# Fitting an antibody to ribosomal protein mL53

This site on mL53, a large ribosomal subunit protein from Schizosaccharomyces pombe, mixes oily and charged chemistry. A helix and neighbouring strands display aromatic rings and methionines among lysines and acids, so a binder must balance covering nonpolar surface against the cost of taking water away from charges.

Target: MIFGYINKLSILNVNPFSKASQSAKLLLAVASKETSNSLYGLNLITSLASKDTNSKPSVEVVYKDGKKLTVDPTKMNIGRLTELIDDYSKTLKFKEMMQK

Starting antibody Fv: VH: EVQLLESGGGLVQPGGSLRLSCAASGFTFSNYAMSWVRQAPGKGLEWVSSISRSGSKTYYADSVKGRFTISRDNSKNTLYLQMNSLRAEDTAVYYCARFDVDDERTSLDEPVWGQGTTVTVSS VL: QAVLTQPASLSASPGASASLTCTLRSGVRVGKHPIYWYQQKPGSPPQYLLRYDSDSDKQQGSGVPSRFSGSKDASANAGILLISGLQSEDEADYYCMILYRTSLVFGGGTKLTVL

This is the structural model for those sequences.
Amino acid sequence: MIFGYINKLSILNVNPFSKASQSAKLLLAVASKETSNSLYGLNLITSLASKDTNSKPSVEVVYKDGKKLTVDPTKMNIGRLTELIDDYSKTLKFKEMMQK
Amino acid sequence: EVQLLESGGGLVQPGGSLRLSCAASGFTFSNYAMSWVRQAPGKGLEWVSSISRSGSKTYYADSVKGRFTISRDNSKNTLYLQMNSLRAEDTAVYYCARFDVDDERTSLDEPVWGQGTTVTVSS
Amino acid sequence: QAVLTQPASLSASPGASASLTCTLRSGVRVGKHPIYWYQQKPGSPPQYLLRYDSDSDKQQGSGVPSRFSGSKDASANAGILLISGLQSEDEADYYCMILYRTSLVFGGGTKLTVL
């Protein structure tokens, strides 16, 4: 997974007891490892589902150029979720390389 | 006025080679990435290759990778495409193009296309 | 699977409007990619029409009439080129393009016929 073109990753309303939150939990684990390994890296925002709000899980990405992606993580596995997030990061990398 | 003028097209047999040139004028050539785009007779536009402003980064379509080499000479304001091991499916009009993708400017210059040069690969 | 899909042809009457679509495949979100549009007449190179990313980030090509405009339909995952007040000289091929990963990607083109 490519983190170098992401300013903020928000993994919100994760239900630890729901199979539907599995891709969000896996993304959180991958992203948490990256923030532990990089002092200058990703701004990671997380929250657990609250019984009071009944809020739906979401994954929100803010890229280096300020563009945003909002995804329902219950609709896809971790492989698809990673691919969707990485696609725009790869496009940003291409734009950066063209400036060299 | 911004202009791109391609040359070097012609008739060549399969397995042959050609070198295309694109002369740029009316803008600071070294500030822009450049691309080659081709169009087979009666077909759509197909991206071929791109090169960074300094020439340090190059990218190719899978269909030409290993056979074509994009290069530039910023002192001569010229973009090149060396085409080797040519195949019948490489027959097309080849366009030189400037696509501005600068991340750090708030205003992008509009795309510019050349007039095209025709490459025909036939026995 | 093609990254960009355009209908092969479209017909419309003089004075009417034509809506040309450029659909991105399901792994690619239209909201993230500026859509570039080009017009090509027979025997001529493509000509830049416009780029549309959002209403606050768009560009009209030099000399391109205001009756050409861009938009996006997020529910259809598509960029749209709208041509209002169709004229006979608008009969041409129209291509969309995006920057995608390590390349520029073109749609297959739409032949617009003005009858």

Nothing here was tested at the bench; all structures and effects on binding are model predictions. HC and LC mark the antibody's heavy and light chains, and numbering is sequential along each chain.

## Variant 1

Problem: How does HC Val101→Leu + HC Asp103→Leu + LC Thr102→Glu compare with the start?

Solution: It comes out ahead in the prediction and becomes the working design. HC position 103 trades a salt bridge with target Lys95 for packing against Lys95, Glu96 and Gln99, whose carbon stems may suit leucine. HC Leu101 meets target Met98 as valine did, and LC position 102 stays peripheral. No single substitution can be credited.

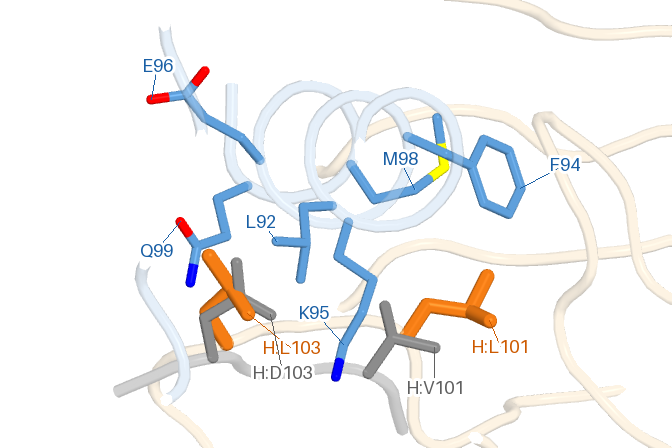
HC Asp103→Leu + HC Val101→Leu near target Lys95, Glu96, Met98 and Gln99, with old side chains gray, new ones orange and target residues blue. Each close-up shows one of several predicted models, with close polar atoms joined by dashes; only those that persist from model to model count as bonds in the text.

## Variant 2

Problem: What does HC Leu103→His + LC Gly27→Val + LC Lys32→Phe do?

Solution: The prediction is about level, so the working design stays. LC Phe32 extends lysine's packing on target Tyr88 to Tyr63 and Lys67 through Leu69, and LC Val27 reaches target Arg80. However, HC His103 loses target Gln99, and LC Arg101 loses some contact with target Asp87 and Thr91. Gains and losses may cancel.

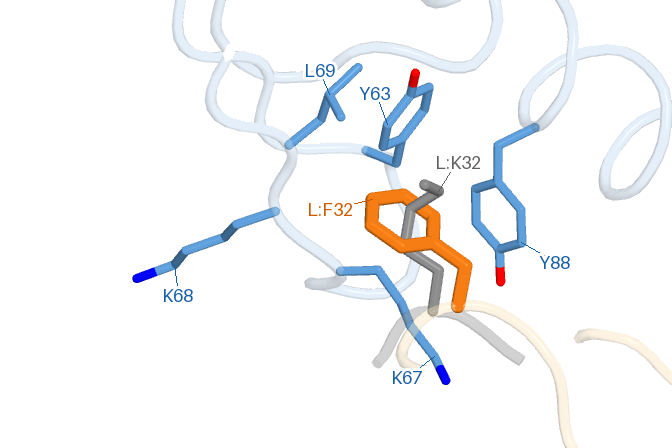
LC Lys32→Phe near target Tyr63, Leu69 and Tyr88.

## Variant 3

Problem: How does HC Lys57→Met fare?

Solution: It comes out roughly even and is set aside. Either side chain lies against target Met97 and Lys100, suggesting that a long flexible chain serves here with or without charge.

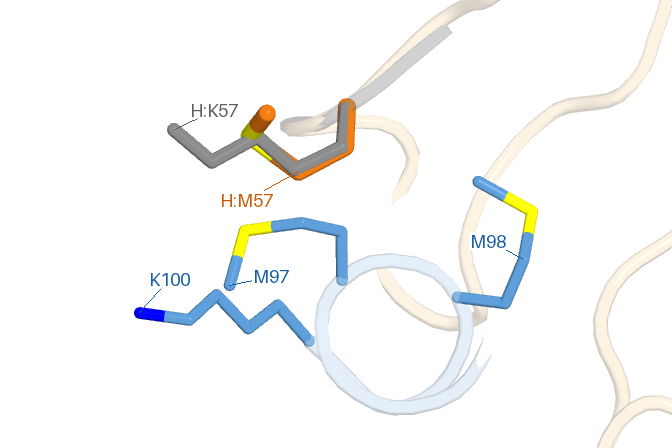
HC Lys57→Met beside target Met97, Met98 and Lys100.

## Variant 4

Problem: What follows from HC Arg53→Leu + LC Pro34→Glu + LC Tyr100→Lys?

Solution: This variant falls behind in the prediction and is dropped. HC Leu53 preserves arginine's backbone bond to target Met98, while LC Glu34 and LC Lys100 add salt bridges to target Lys95 and Asp87, respectively. But HC Arg105 now approaches like charges on target Lys67 and Lys95, and LC Lys32 loses its backbone bond to target Lys67. Repulsion, or loop loosening without proline, may outweigh the bridges.

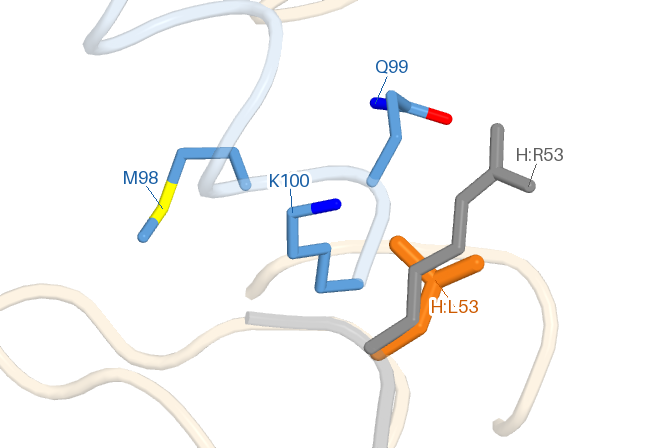
HC Arg53→Leu beside target Met98, Gln99 and Lys100.

## Variant 5

Problem: Where does LC Arg29→Ser land?

Solution: It lands ahead in the prediction, and serine joins the working design. Neither residue holds a steady contact with the target, so the contacts do not explain the gain.

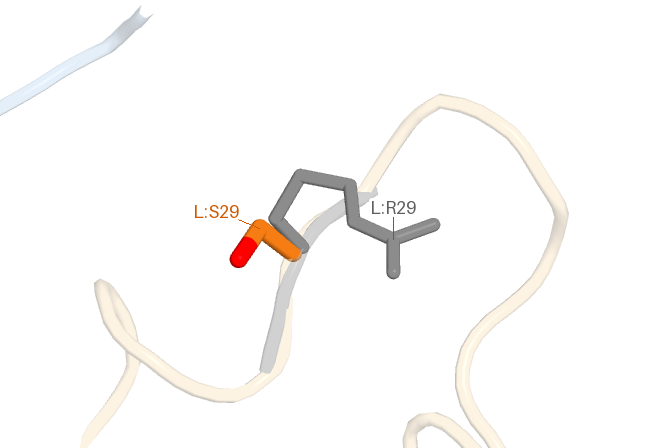
LC Arg29→Ser, with no target residue near enough to draw.

## Variant 6

Problem: How does LC Asp53→Tyr + LC Arg101→Tyr + LC Leu104→Ile compare?

Solution: It comes out far behind in the prediction and is discarded. LC position 53 loses its salt bridge to target Lys67. LC position 101 loses its bridges to target Glu83 and Asp87 and its backbone bonding to Thr91. Both tyrosines still touch the target, but LC Ile104 only grazes target Phe94, where leucine packed. The combined losses plausibly explain the drop.

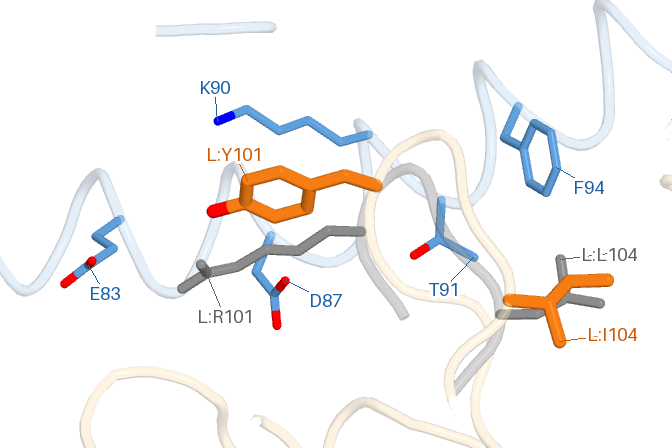
LC Arg101→Tyr + LC Leu104→Ile near target Glu83, Asp87, Thr91 and Phe94.

## Variant 7

Problem: What happens with HC Ser52→Trp + HC Leu103→His + LC Arg101→His?

Solution: The prediction puts it far behind, and the working design stands. Its placement is too uncertain to assign new contacts. Tryptophan may crowd the spot where HC Ser52 met target Met98 and Lys100, and mostly neutral histidine would poorly replace LC Arg101's salt bridges, but both ideas are conjecture.

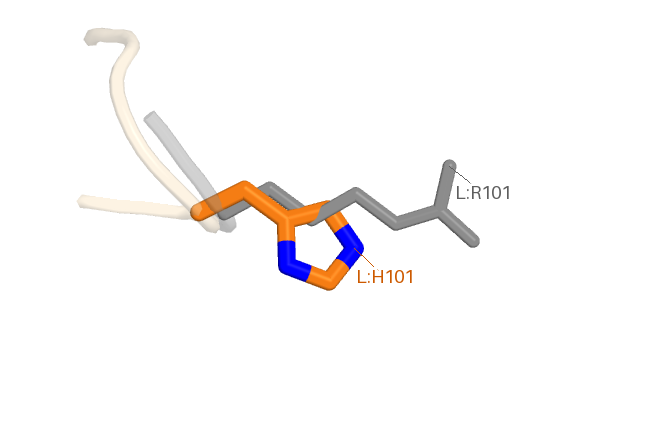
LC Arg101→His, with the old binder laid onto the new pose and no target residue near enough to draw.

## Variant 8

Problem: How does HC Asp102→Asn + LC Leu99→Ala + LC Glu102→Asp fare?

Solution: It finishes about level and is not kept. Shortening LC Leu99 gives up packing on target Phe94 and Lys95, and shortening LC Glu102 releases target Lys90. HC position 102 remains marginal. New hydrogen bonds from HC Arg53 to target Gln99 may compensate.

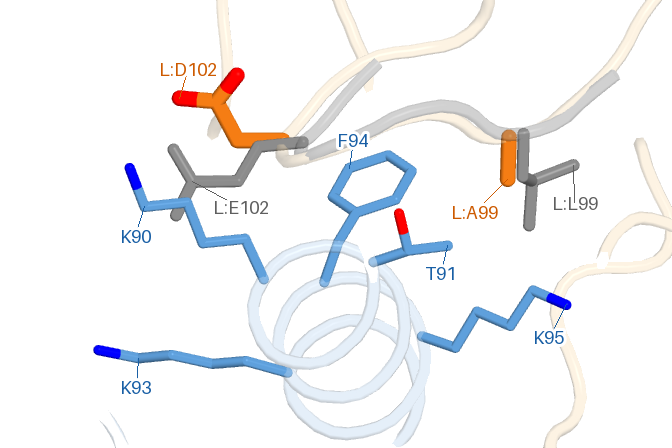
LC Leu99→Ala + LC Glu102→Asp near target Lys90, Phe94 and Lys95.

## Variant 9

Problem: What does LC Lys32→Ala + LC Arg101→Tyr + LC Glu102→Leu do?

Solution: Predicted binding hardly moves, so the working design stays. LC Ala32 touches target Asp87 instead of Lys67 and Tyr88. LC Tyr101 again forfeits arginine's salt bridges, while LC Leu102 finds target Phe94, a nonpolar match that may offset this. Losing that arginine therefore seems insufficient by itself to explain variant 6.

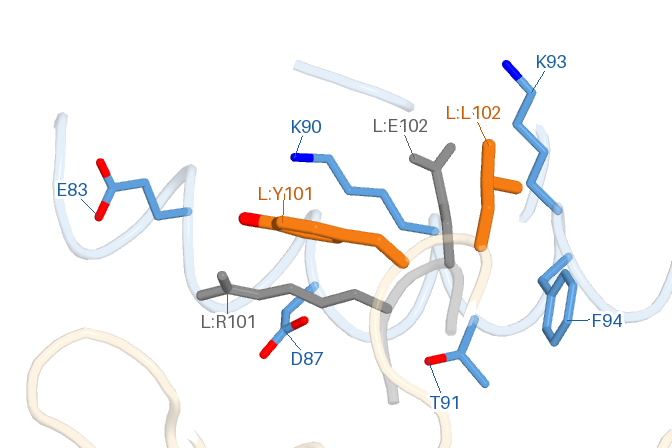
LC Arg101→Tyr + LC Glu102→Leu near target Glu83, Asp87, Lys90 and Phe94.

## Variant 10

Problem: Where does HC Leu101→Val land?

Solution: Restoring valine comes out about even, and leucine is retained. Both cover target Phe94 and Met98. This suggests that variant 1 owed more to its other substitutions.

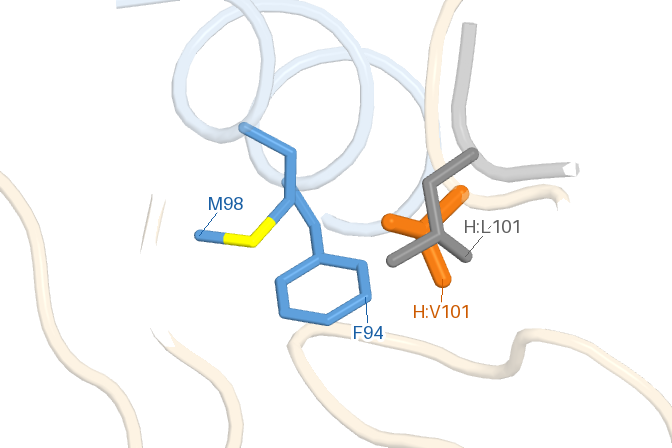
HC Leu101→Val beside target Phe94 and Met98.

## Variant 11

Problem: What follows from HC Leu101→Gln + HC Asp102→Gln + LC Gly31→Gln?

Solution: The prediction is a near tie, and none is carried forward. HC Gln101 gives up leucine's packing on target Phe94 and Met98, while the other positions make little contact before or after. The contacts leave unclear why this loss is tolerated.

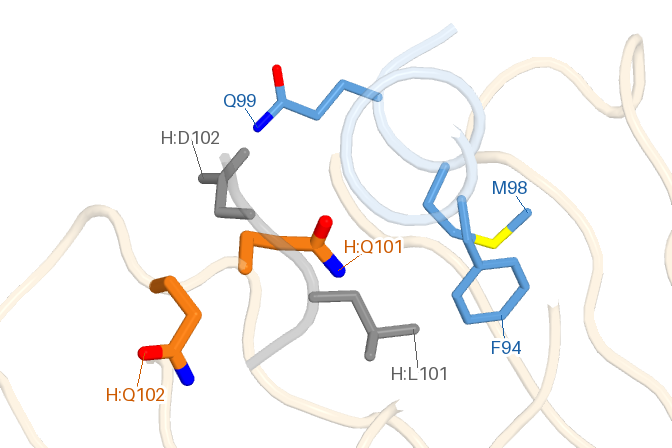
HC Leu101→Gln + HC Asp102→Gln near target Phe94, Met98 and Gln99.

## Variant 12

Problem: How does LC Lys32→Leu + LC His33→Tyr + LC Leu99→Ala compare?

Solution: This set comes out ahead in the prediction and enters the working design. LC Leu32 keeps lysine's contacts, adding packing on target Tyr63 and Leu69 and a backbone bond to Tyr88. LC Tyr33 reaches target Thr91 as well as Tyr88, whereas LC Ala99 withdraws from target Phe94 and Lys95. Fuller coverage of the nonpolar patch between strands and helix is a likely reason, though no substitution is isolated.

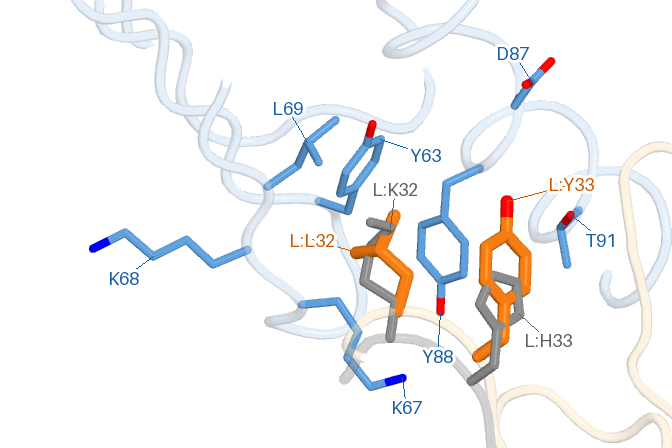
LC Lys32→Leu + LC His33→Tyr near target Tyr63, Leu69, Tyr88 and Thr91.

## Variant 13

Problem: What happens with HC Ile51→Leu + HC Asp102→Ser + LC Tyr33→Trp?

Solution: It runs about level with the working design, which stays. Both HC positions remain at the fringe. LC Trp33 adds target Asp87 to tyrosine's contacts, but LC Leu32 loses its backbone bond to target Tyr88, perhaps an even trade.

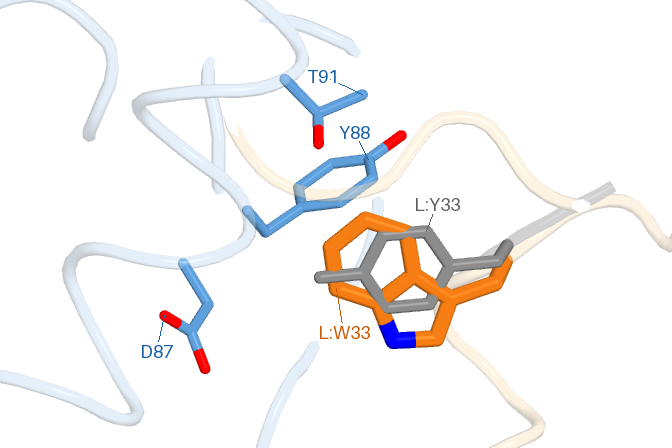
LC Tyr33→Trp beside target Asp87, Tyr88 and Thr91.

## Variant 14

Problem: How does LC Ser103→Trp fare?

Solution: It comes out neither ahead nor behind, and serine stays. Both residues merely brush target Phe94, so the added bulk apparently finds little to cover.

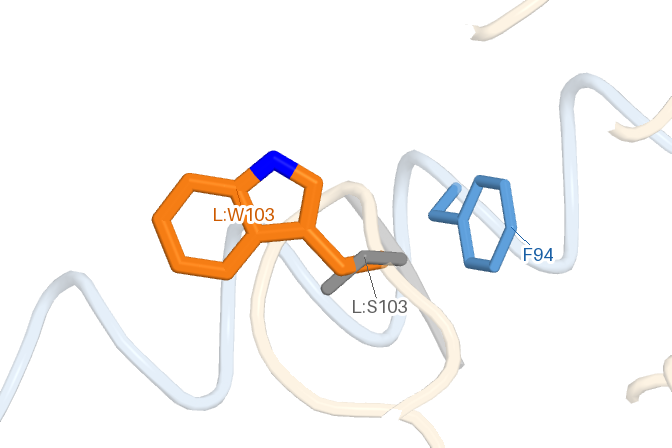
LC Ser103→Trp near target Phe94.

## The final design

Variant 12 is the overall best, far ahead of the start in the prediction, with a confidently modelled interface. It carries HC Val101→Leu + HC Asp103→Leu + LC Arg29→Ser + LC Lys32→Leu + LC His33→Tyr + LC Leu99→Ala + LC Thr102→Glu.

Final sequence: VH: EVQLLESGGGLVQPGGSLRLSCAASGFTFSNYAMSWVRQAPGKGLEWVSSISRSGSKTYYADSVKGRFTISRDNSKNTLYLQMNSLRAEDTAVYYCARFDLDLERTSLDEPVWGQGTTVTVSS VL: QAVLTQPASLSASPGASASLTCTLRSGVSVGLYPIYWYQQKPGSPPQYLLRYDSDSDKQQGSGVPSRFSGSKDASANAGILLISGLQSEDEADYYCMIAYRESLVFGGGTKLTVL

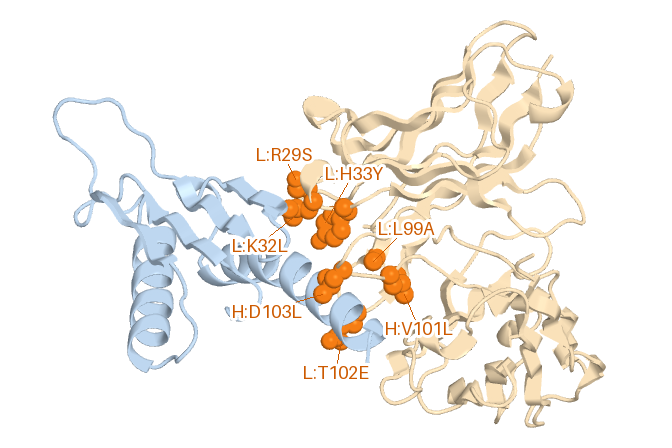
The final complex, with the target pale blue, the binder pale orange and side chains that differ from the start as orange spheres.

## What this target wants

The predictions favor leucine at LC 32 and tyrosine or tryptophan at LC 33 around target Tyr88, with leucine at HC 103 along target Lys95. Serine is preferred to arginine at LC 29, for unclear reasons. Charge pairing comes from LC Asp53 facing target Lys67 and LC Arg101 facing target Glu83 and Asp87, although that arginine is replaceable in some company.

Toward the target's end, HC Tyr59 and LC Leu104 supply nonpolar cover for target Phe94, small HC Ala33 and HC Ser52 sit against target Met98, and the loop around HC 52 hydrogen-bonds to the terminal backbone. HC 57, HC 101, HC 102 and LC 103 tolerate the substitutions tried.

Judging from combined substitutions, the predictions disfavor removing the charges at LC 53 and LC 101 together, drawing positive charge toward the target's lysines, and possibly adding bulk at HC 52.